Q: Which surface of the target, a sulfotransferase domain-containing protein, does this 63-residue minibinder cover?

Target: MLDSKDITSKKLLIITGPQGSGNHLFSRLFSLHDDVGGWKELNDQYWIPSDEETFAEYWVHPEKLKDFDFSEHDYWVANVSCPFMYDGVRYVPMIKEFADECKQLGIDVTIGIIVRDKNINEAQQLRVRKEVTMPIALDYYYDNLLEYNTHFLDHEAFFLHKSHYLKYISKVLDFPIAYDNPNIMKFIDEDANHKYVKYVDQYWLDKEVLDGIRTKKERNI

Starting binder: MIDLKKLFLENPKAAAILLNSYSKTPEQNKLLFNIYFNFPDSPKKDKYIKEAEEWIKEIMKKL

Here is the predicted structure of the unmutated complex.
């Protein structure tokens, strides 16, 4: 029979960002919390091919979500870059349809859009992928994802403020993050993108940002 | 209390981080999107500042 915990809506955080913005990094960070499902074997099998990820097929076939068993966890994280590769083909992921299917199932959906300095991100896309795909992502996000419970996940703020940023963003998203987990520093130290944070200087005034982030009161007005 | 207008003028990304914490309309999400992705190079900076000031005023009325 139902009790108060059983009637609580399940929560899904959809993390998405342009290619090279930190999709896997943020997925790893959210998956550190024991109550969060959706990122298979993050701590034991770091590299899972994208087409073998828990939610991979649903970015192309979101109607199949009606058959997904959400019962194992109360919190789920689903990650996809825009665009993304599935079965050797490039797609614009159907994030709008994915979110809508989950909402129809009664799931509380939050969307996190990863923000990274646009110039640094485009330069990385060209270097790594030989193509700038930023416009594909930004056009899709602007046209389709801003009508949801949408928040922005700041790549540079994470590298600059670490656990303080994660504590803040956990409150903003209303989603659990293990912000004291020692693996956070390991992930930062391993990430080749950390070295580029120093080039985003004019937008970061530590004293005002730190004071605001730590002392801001109510998340939901 | 943090002076969000002053913070926005001095550090628009930091102000966007703080504004990101409030409940948002689709129009406010579009504003934050433009601040995050377009603000440094935009000929519309004054428009974004004005829109942010109006949003801050609405937040302050509820406090």
């Amino acid at each position: 029979m139902l009790d108060s915990k059983d009637i609580t809506s399940k929560k899904l955080l959809i993390i998405t960002g342009p290619q090279g913005s930190g999709n896997h990094l943020f997925s790893r960070l959210f998956s550190l919390h024991d109550d969060v499902g959706g990122w298979k074997e993050l701590n034991d099998q770091y590299w899972i091919p994208s087409d073998e990820e828990t939610f991979a097929e649903y970015w192309v076939h979101p109607e199949k979500l009606k058959d997904f068993d959400f019962s194992e966890h109360d919190y789920w994280v689903a990650n996809v870059s825009c665009p993304f590769m599935y079965d050797g083909v490039r797609y614009v992921p159907m994030i709008k349809e994915f979110a809508d299917e989950c909402k129809q199932l009664g799931i509380d959906v939050t969307i996190g859009i990863i923000v990274r300095d646009k110039n640094i991100n485009e330069a990385q896309q060209l270097r790594v992928r030989k193509e700038v795909t930023m416009p594909i992502a930004l056009d899709y996000y602007y046209d389709n994802l801003l009508e949801y419970n949408t928040h922005f996940l700041d790549h540079e703020a994470f590298f600059l403020h670490k656990s303080h940023y994660l504590k803040y963003i956990s409150k903003v998203l209303d989603f659990p993050i293990a912000y004291d987990n020692p693996n956070i520093m390991k992930f930062i130290d391993e990430d080749a993108n950390h070295k580029y944070v120093k080039y985003v200087d004019q937008y970061w005034l530590d004293k005002e940002v730190l004071d605001g982030i730590r002392t801001k009161k109510e998340r939901n007005i | 209390m943090i002076d969000l207008k002053k913070l926005f003028l001095e550090n628009p990304k930091a102000a966007a981080i703080l504004l990101n914490s409030y409940s948002k309309t689709p129009e406010q999400n579009k504003l934050l999107f433009n601040i995050y992705f377009n603000f440094p190079d935009s000929p519309k900076k004054d428009k974004y500042i004005k829109e942010a000031e109006e949003w801050i005023k609405e937040i302050m009325k509820k406090l």

A: It lies across several strands and neighbouring helices and loops, a surface rich in aromatic and aliphatic side chains. All structures and outcomes here are computed, with no affinity measurements behind them. Residues numbered above 100 are the target's, and the rest are the binder's. Binder helix 2 meets His151, Tyr168 and Ile213, while helix 3 covers Val115, Leu138, Leu146 and Phe152.

Q: What does isoleucine 17 to threonine do?

A: Predicted binding is essentially unchanged, so the start remains the running best. This helix 2 residue keeps its packing and backbone hydrogen bond with Tyr168, and losing Trp204 appears to cost little.

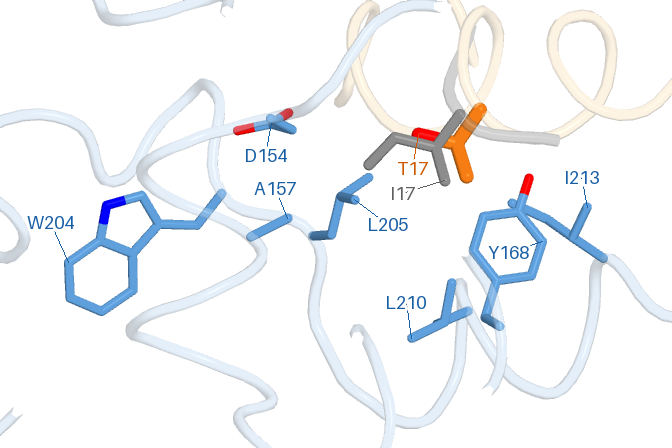
Isoleucine 17 to threonine near Tyr168 and Trp204, with the old side chain gray, the new orange and target residues blue. These views use one predicted model apiece and draw its polar contacts as dashes; the description keeps to bonds found in a majority of the models.

Q: And leucine 7 to serine with phenylalanine 33 to tryptophan?

A: That mutant comes out behind in the prediction. Position 7, in helix 1, has no lasting target contact either way. Trp33 keeps phenylalanine's partners, Leu138, Tyr142, Leu146 and Phe152, but Lys13 loses its salt bridges to Asp154 and Glu156. Neither change can be blamed alone.

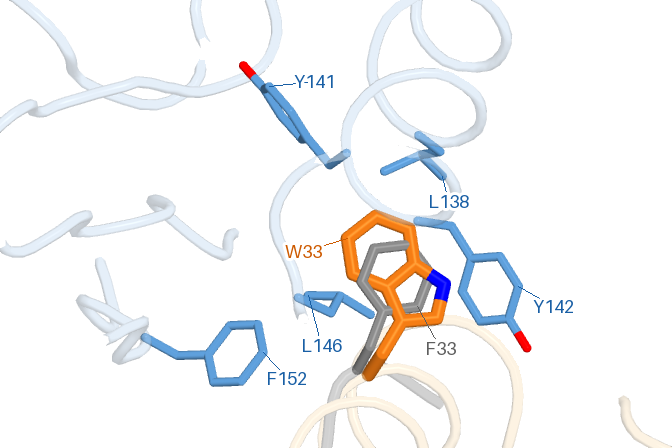
Phenylalanine 33 to tryptophan among Leu138, Tyr142, Leu146 and Phe152.

Q: How does proline 26 to tyrosine fare?

A: Predicted affinity stays about level, and the change is not kept. At the start of helix 3, tyrosine touches Leu146 as well as Glu147. The binder shifts, trading hydrogen bonds from Lys24 for new ones from Ser23 and Asn29.

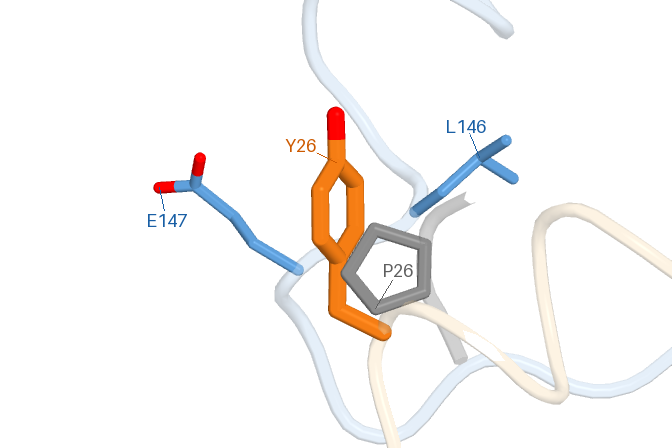
Proline 26 to tyrosine beside Leu146 and Glu147.

Q: What about asparagine 20 to arginine?

A: Predicted affinity is far lower. Asn20, in helix 2, rests against His151 and Phe152 and hydrogen-bonds to both. Arginine merely grazes Tyr168 and the binder moves, suggesting that the long, charged side chain does not fit.

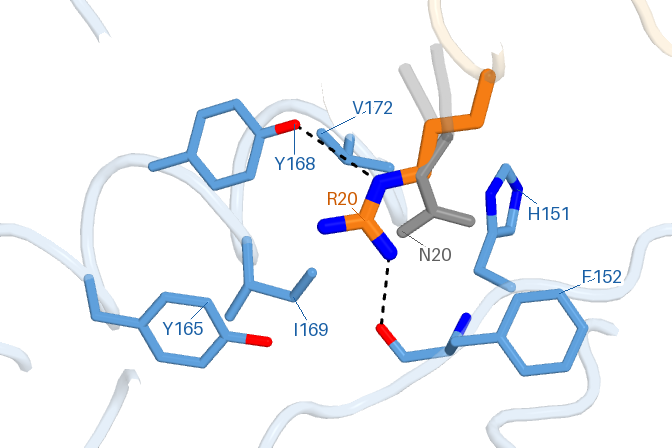
Asparagine 20 to arginine near His151, Phe152 and Tyr168.

Q: And serine 21 to proline?

A: Predicted binding is improved, making this the running best. Serine hardly reaches Tyr168 and Val172, whereas proline sits against both, its nonpolar ring probably suiting them better. Along the same helix, Ile17 and Leu18 gain Val209, and Asn20 trades some packing for a hydrogen bond to Tyr168.

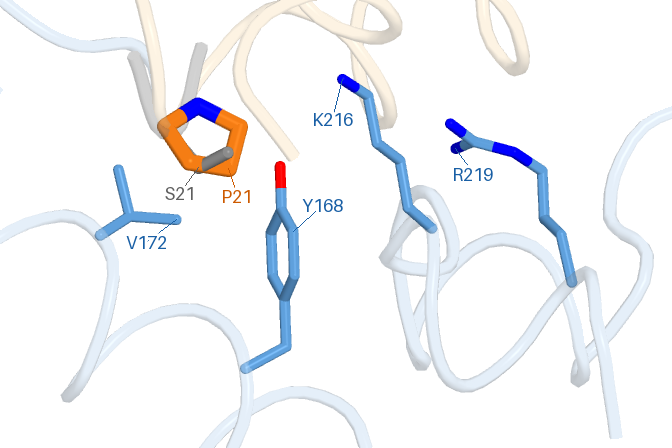
Serine 21 to proline beside Tyr168 and Val172.

Q: With Pro21 in place, what does asparagine 20 to tyrosine do?

A: The calculation strongly disfavors it. Tyrosine contacts His151, Phe152, Ile169 and Val172 and still bonds to the Phe152 backbone, but the hydrogen bonds to His151 and Tyr168 disappear. Helix 4 also loses contacts. Extra packing apparently cannot replace asparagine's compact polar fit.

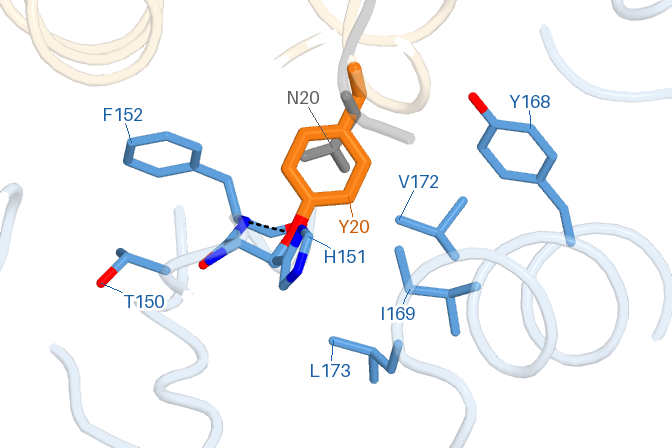
Asparagine 20 to tyrosine among His151, Phe152, Ile169 and Val172.

Q: What about leucine 18 to lysine?

A: Predicted binding is reduced. Leucine, in helix 2, lies against Val209, Gly212 and Ile213, while lysine offers only a hydrogen bond to the Gly212 backbone. A charge is probably a poor match for this nonpolar patch.

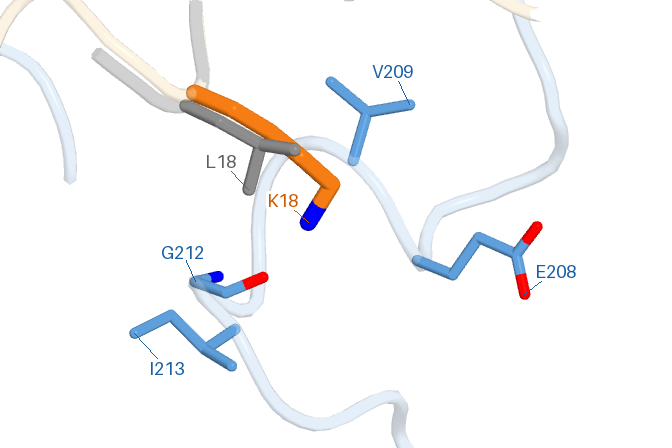
Leucine 18 to lysine near Val209, Gly212 and Ile213.

Q: Suppose isoleucine 17 to threonine comes with proline 26 to valine?

A: The pair comes out ahead in the prediction and joins Pro21 in the running best. Thr17 adds Leu205 to its contacts with Tyr168 and Val209, and Val26 reaches Leu146 as well as Glu147. Ser23 gains a hydrogen bond to the Thr150 backbone, although Lys13 loses its salt bridges. Threonine alone is neutral in the starting design, but that lacks Pro21, so valine cannot simply take the credit.

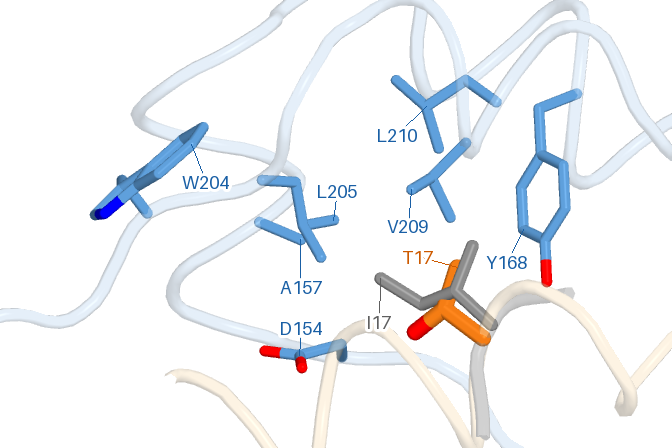
Isoleucine 17 to threonine near Tyr168, Leu205 and Val209.

Q: How about serine 23 to asparagine plus leucine 63 to tyrosine?

A: This mutant has lower predicted affinity. Asn23, in a loop, preserves serine's hydrogen bonds to Thr150 and His151. At the binder's end, Tyr63 moves to Arg214 and Arg219, giving up leucine's contacts with Ile213 and Thr215 and its backbone bond to Lys216. That rearrangement is a plausible cause, though it is not isolated.

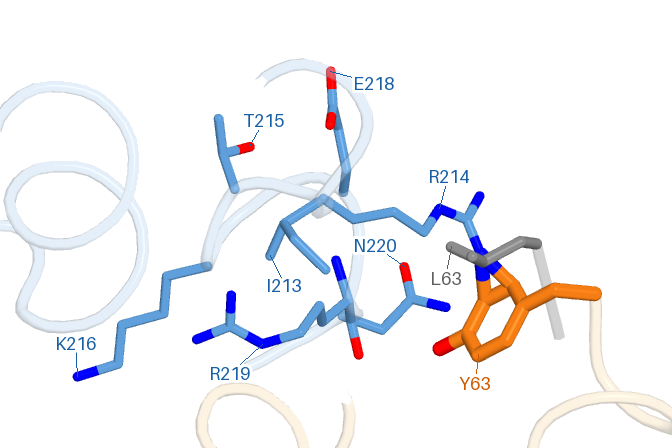
Leucine 63 to tyrosine near Ile213, Arg214, Lys216 and Arg219.

Q: And asparagine 29 to arginine?

A: The calculation finds little difference, so asparagine stays. Both residues bond from helix 3 to the backbone of Leu146 and Tyr148, which may explain the tolerance. Arginine also touches Thr150, while Ser23 loses its bond there.

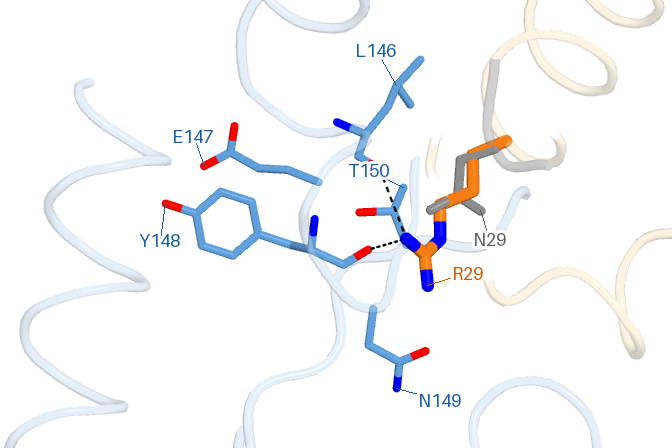
Asparagine 29 to arginine beside Leu146, Tyr148 and Thr150.

Q: What happens with asparagine 34 to methionine and phenylalanine 37 to isoleucine?

A: Together these helix 3 changes reduce predicted binding. Position 34 only brushes Tyr142 in either form. Phe37 spans Ile113, Val115, Leu138 and Phe152, but isoleucine reaches just Leu138, so an underfilled hydrophobic site is the likelier explanation.

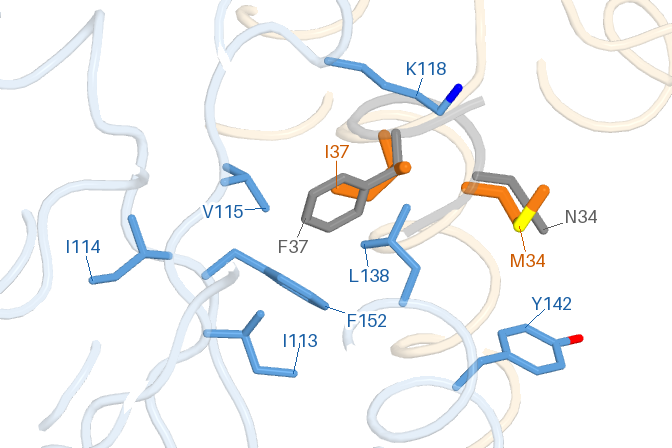
Phenylalanine 37 to isoleucine and asparagine 34 to methionine, with Val115, Leu138, Tyr142 and Phe152.

Q: What does asparagine 20 to aspartate do?

A: It falls behind in the prediction. Aspartate still bonds to His151 and the Phe152 backbone, but loses Tyr168, and the binder shifts. It matches asparagine in size, so its negative charge or lack of an amide donor probably matters.

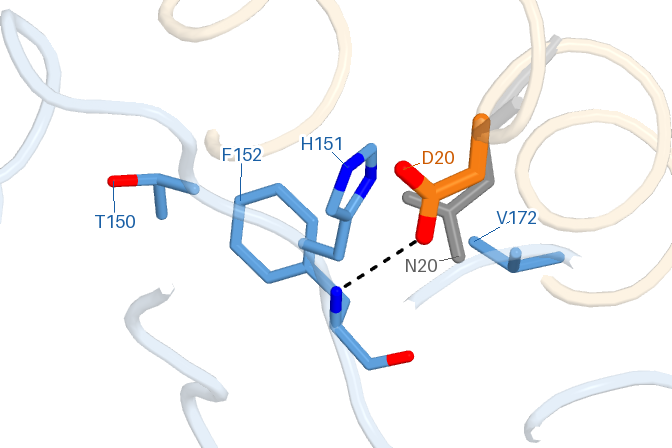
Asparagine 20 to aspartate near His151 and Phe152, with the old binder laid onto the new pose.

Q: And leucine 18 to proline with phenylalanine 33 to asparagine?

A: Predicted binding is greatly reduced. The binder cannot be placed reliably, so there are no new contacts to read. Proline may distort helix 2 where leucine meets Val209 and Ile213, and asparagine removes an aromatic ring from a hydrophobic cluster. Either or both could be responsible.

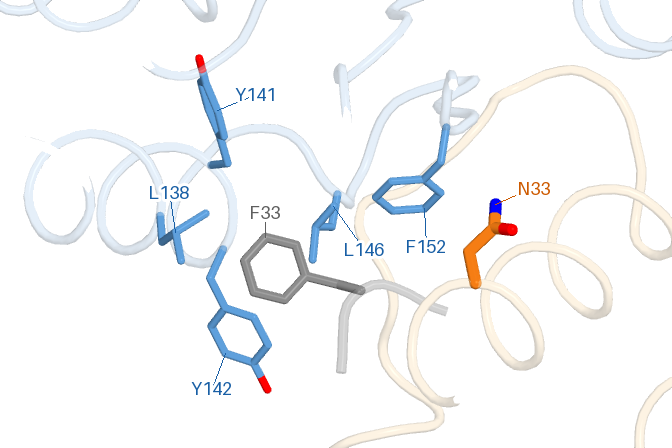
Phenylalanine 33 to asparagine near Leu138, Tyr142 and Phe152, with the mutant laid onto the earlier pose.

Q: How does phenylalanine 8 to leucine fare?

A: It is favored by the calculation and carried into the running best. Neither residue makes lasting contact with the target from helix 1. Elsewhere Ile56 gains Ile213 and Leu7 loses Val209. The binder's helices may settle differently, but the contacts give no clear explanation.

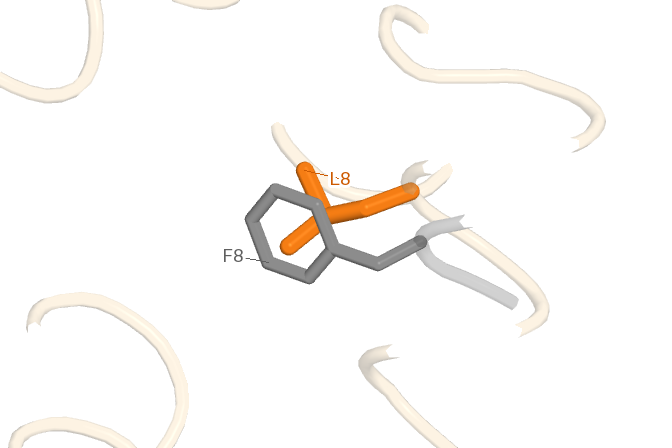
Phenylalanine 8 to leucine, with no target residue close enough to draw.

Q: What about phenylalanine 37 to tryptophan with isoleucine 59 to methionine?

A: This mutant comes out far behind in the prediction. Tryptophan keeps phenylalanine's partners and adds Ile114 and Lys118. In helix 4, however, positions 56 and 59 both let go of Ile213, and Asn11 and Asn29 lose hydrogen bonds to the target backbone. Crowding by the larger ring, looser helix 4 packing or both may be at work.

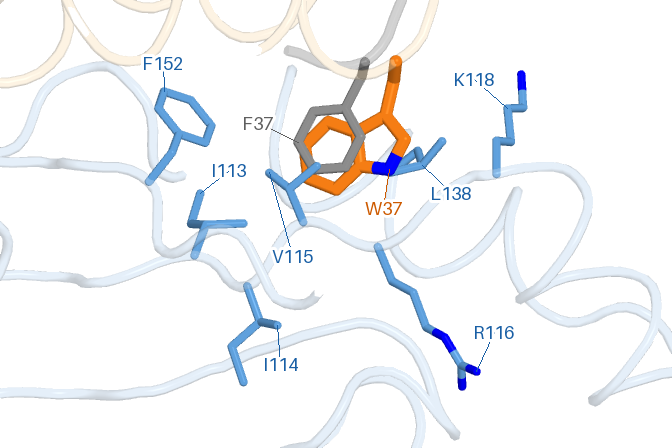
Phenylalanine 37 to tryptophan among Ile113, Val115, Lys118, Leu138 and Phe152.

Q: And isoleucine 2 to valine?

A: Predicted affinity is lower. This loop position has no steady partner on the target in either form. Pro21 loses Tyr168 and Ser23 loses its bond to His151, but why so small a change has these effects is unclear.

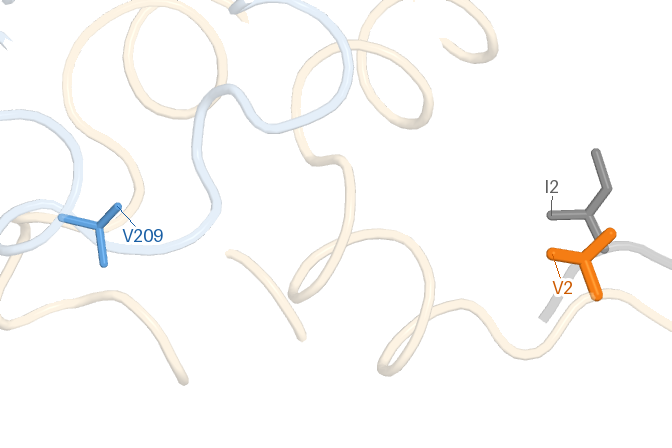
Isoleucine 2 to valine, with the target's Val209.

Q: What does proline 21 to isoleucine do?

A: It is heavily disfavored by the calculation. Proline nestles against Tyr168 and Val172, whereas the mutant has no dependable docked position. Since serine also trails proline, this site seems to need a compact shape or constrained backbone as well as nonpolar character.

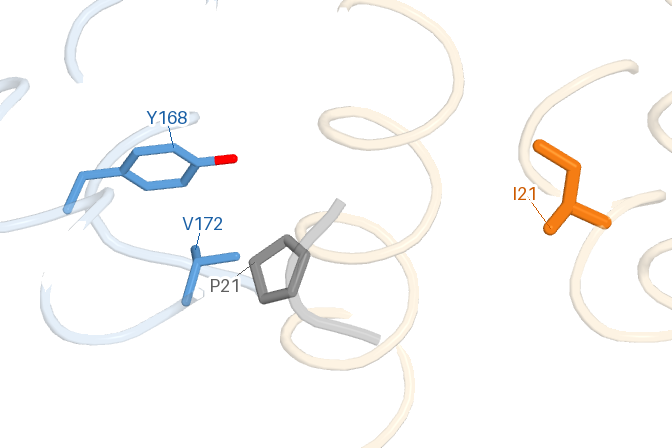
Proline 21 to isoleucine beside Tyr168 and Val172, with the mutant laid onto the earlier pose.

Q: Which design is best overall?

A: The one combining phenylalanine 8 to leucine, isoleucine 17 to threonine, serine 21 to proline and proline 26 to valine. Its predicted affinity is far higher than the start's, and its interface is modelled with confidence.

Its sequence: MIDLKKLLLENPKAAATLLNPYSKTVEQNKLLFNIYFNFPDSPKKDKYIKEAEEWIKEIMKKL

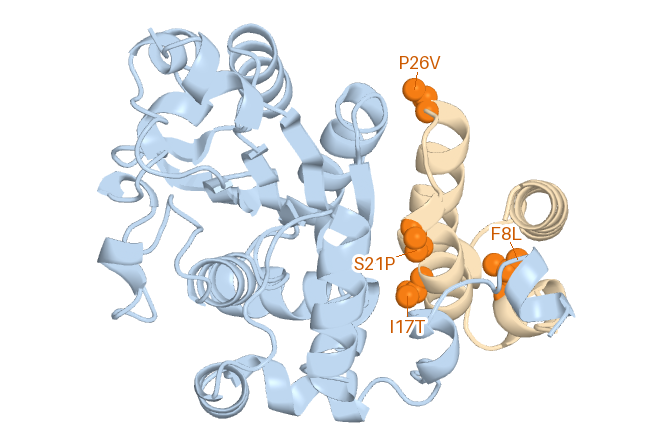
The whole complex, with the target pale blue, the binder pale orange and side chains that differ from the start as orange spheres.

Q: So what does this target want from a binder?

A: On helix 2, the predictions favor nonpolar Leu18 against Val209 and Ile213, a small neutral amide at 20 bonding to His151, Phe152 and Tyr168, and proline at 21 against Tyr168 and Val172. On helix 3, they favor phenylalanines at 33 and 37 over the hydrophobic patch around Leu138 and Phe152. Aliphatic Ile59 and Leu63 hold Ile213 from the binder's far end, though the evidence for these and the phenylalanines comes from paired changes. Thr17 and Val26 are favored together, Leu8 seems to help indirectly, and positions 26 and 29 tolerate larger side chains.

The predictions argue against bulk or charge at 20, lysine at 18, isoleucine at 21 and trimming Ile2, and more tentatively against enlarging or shrinking either phenylalanine.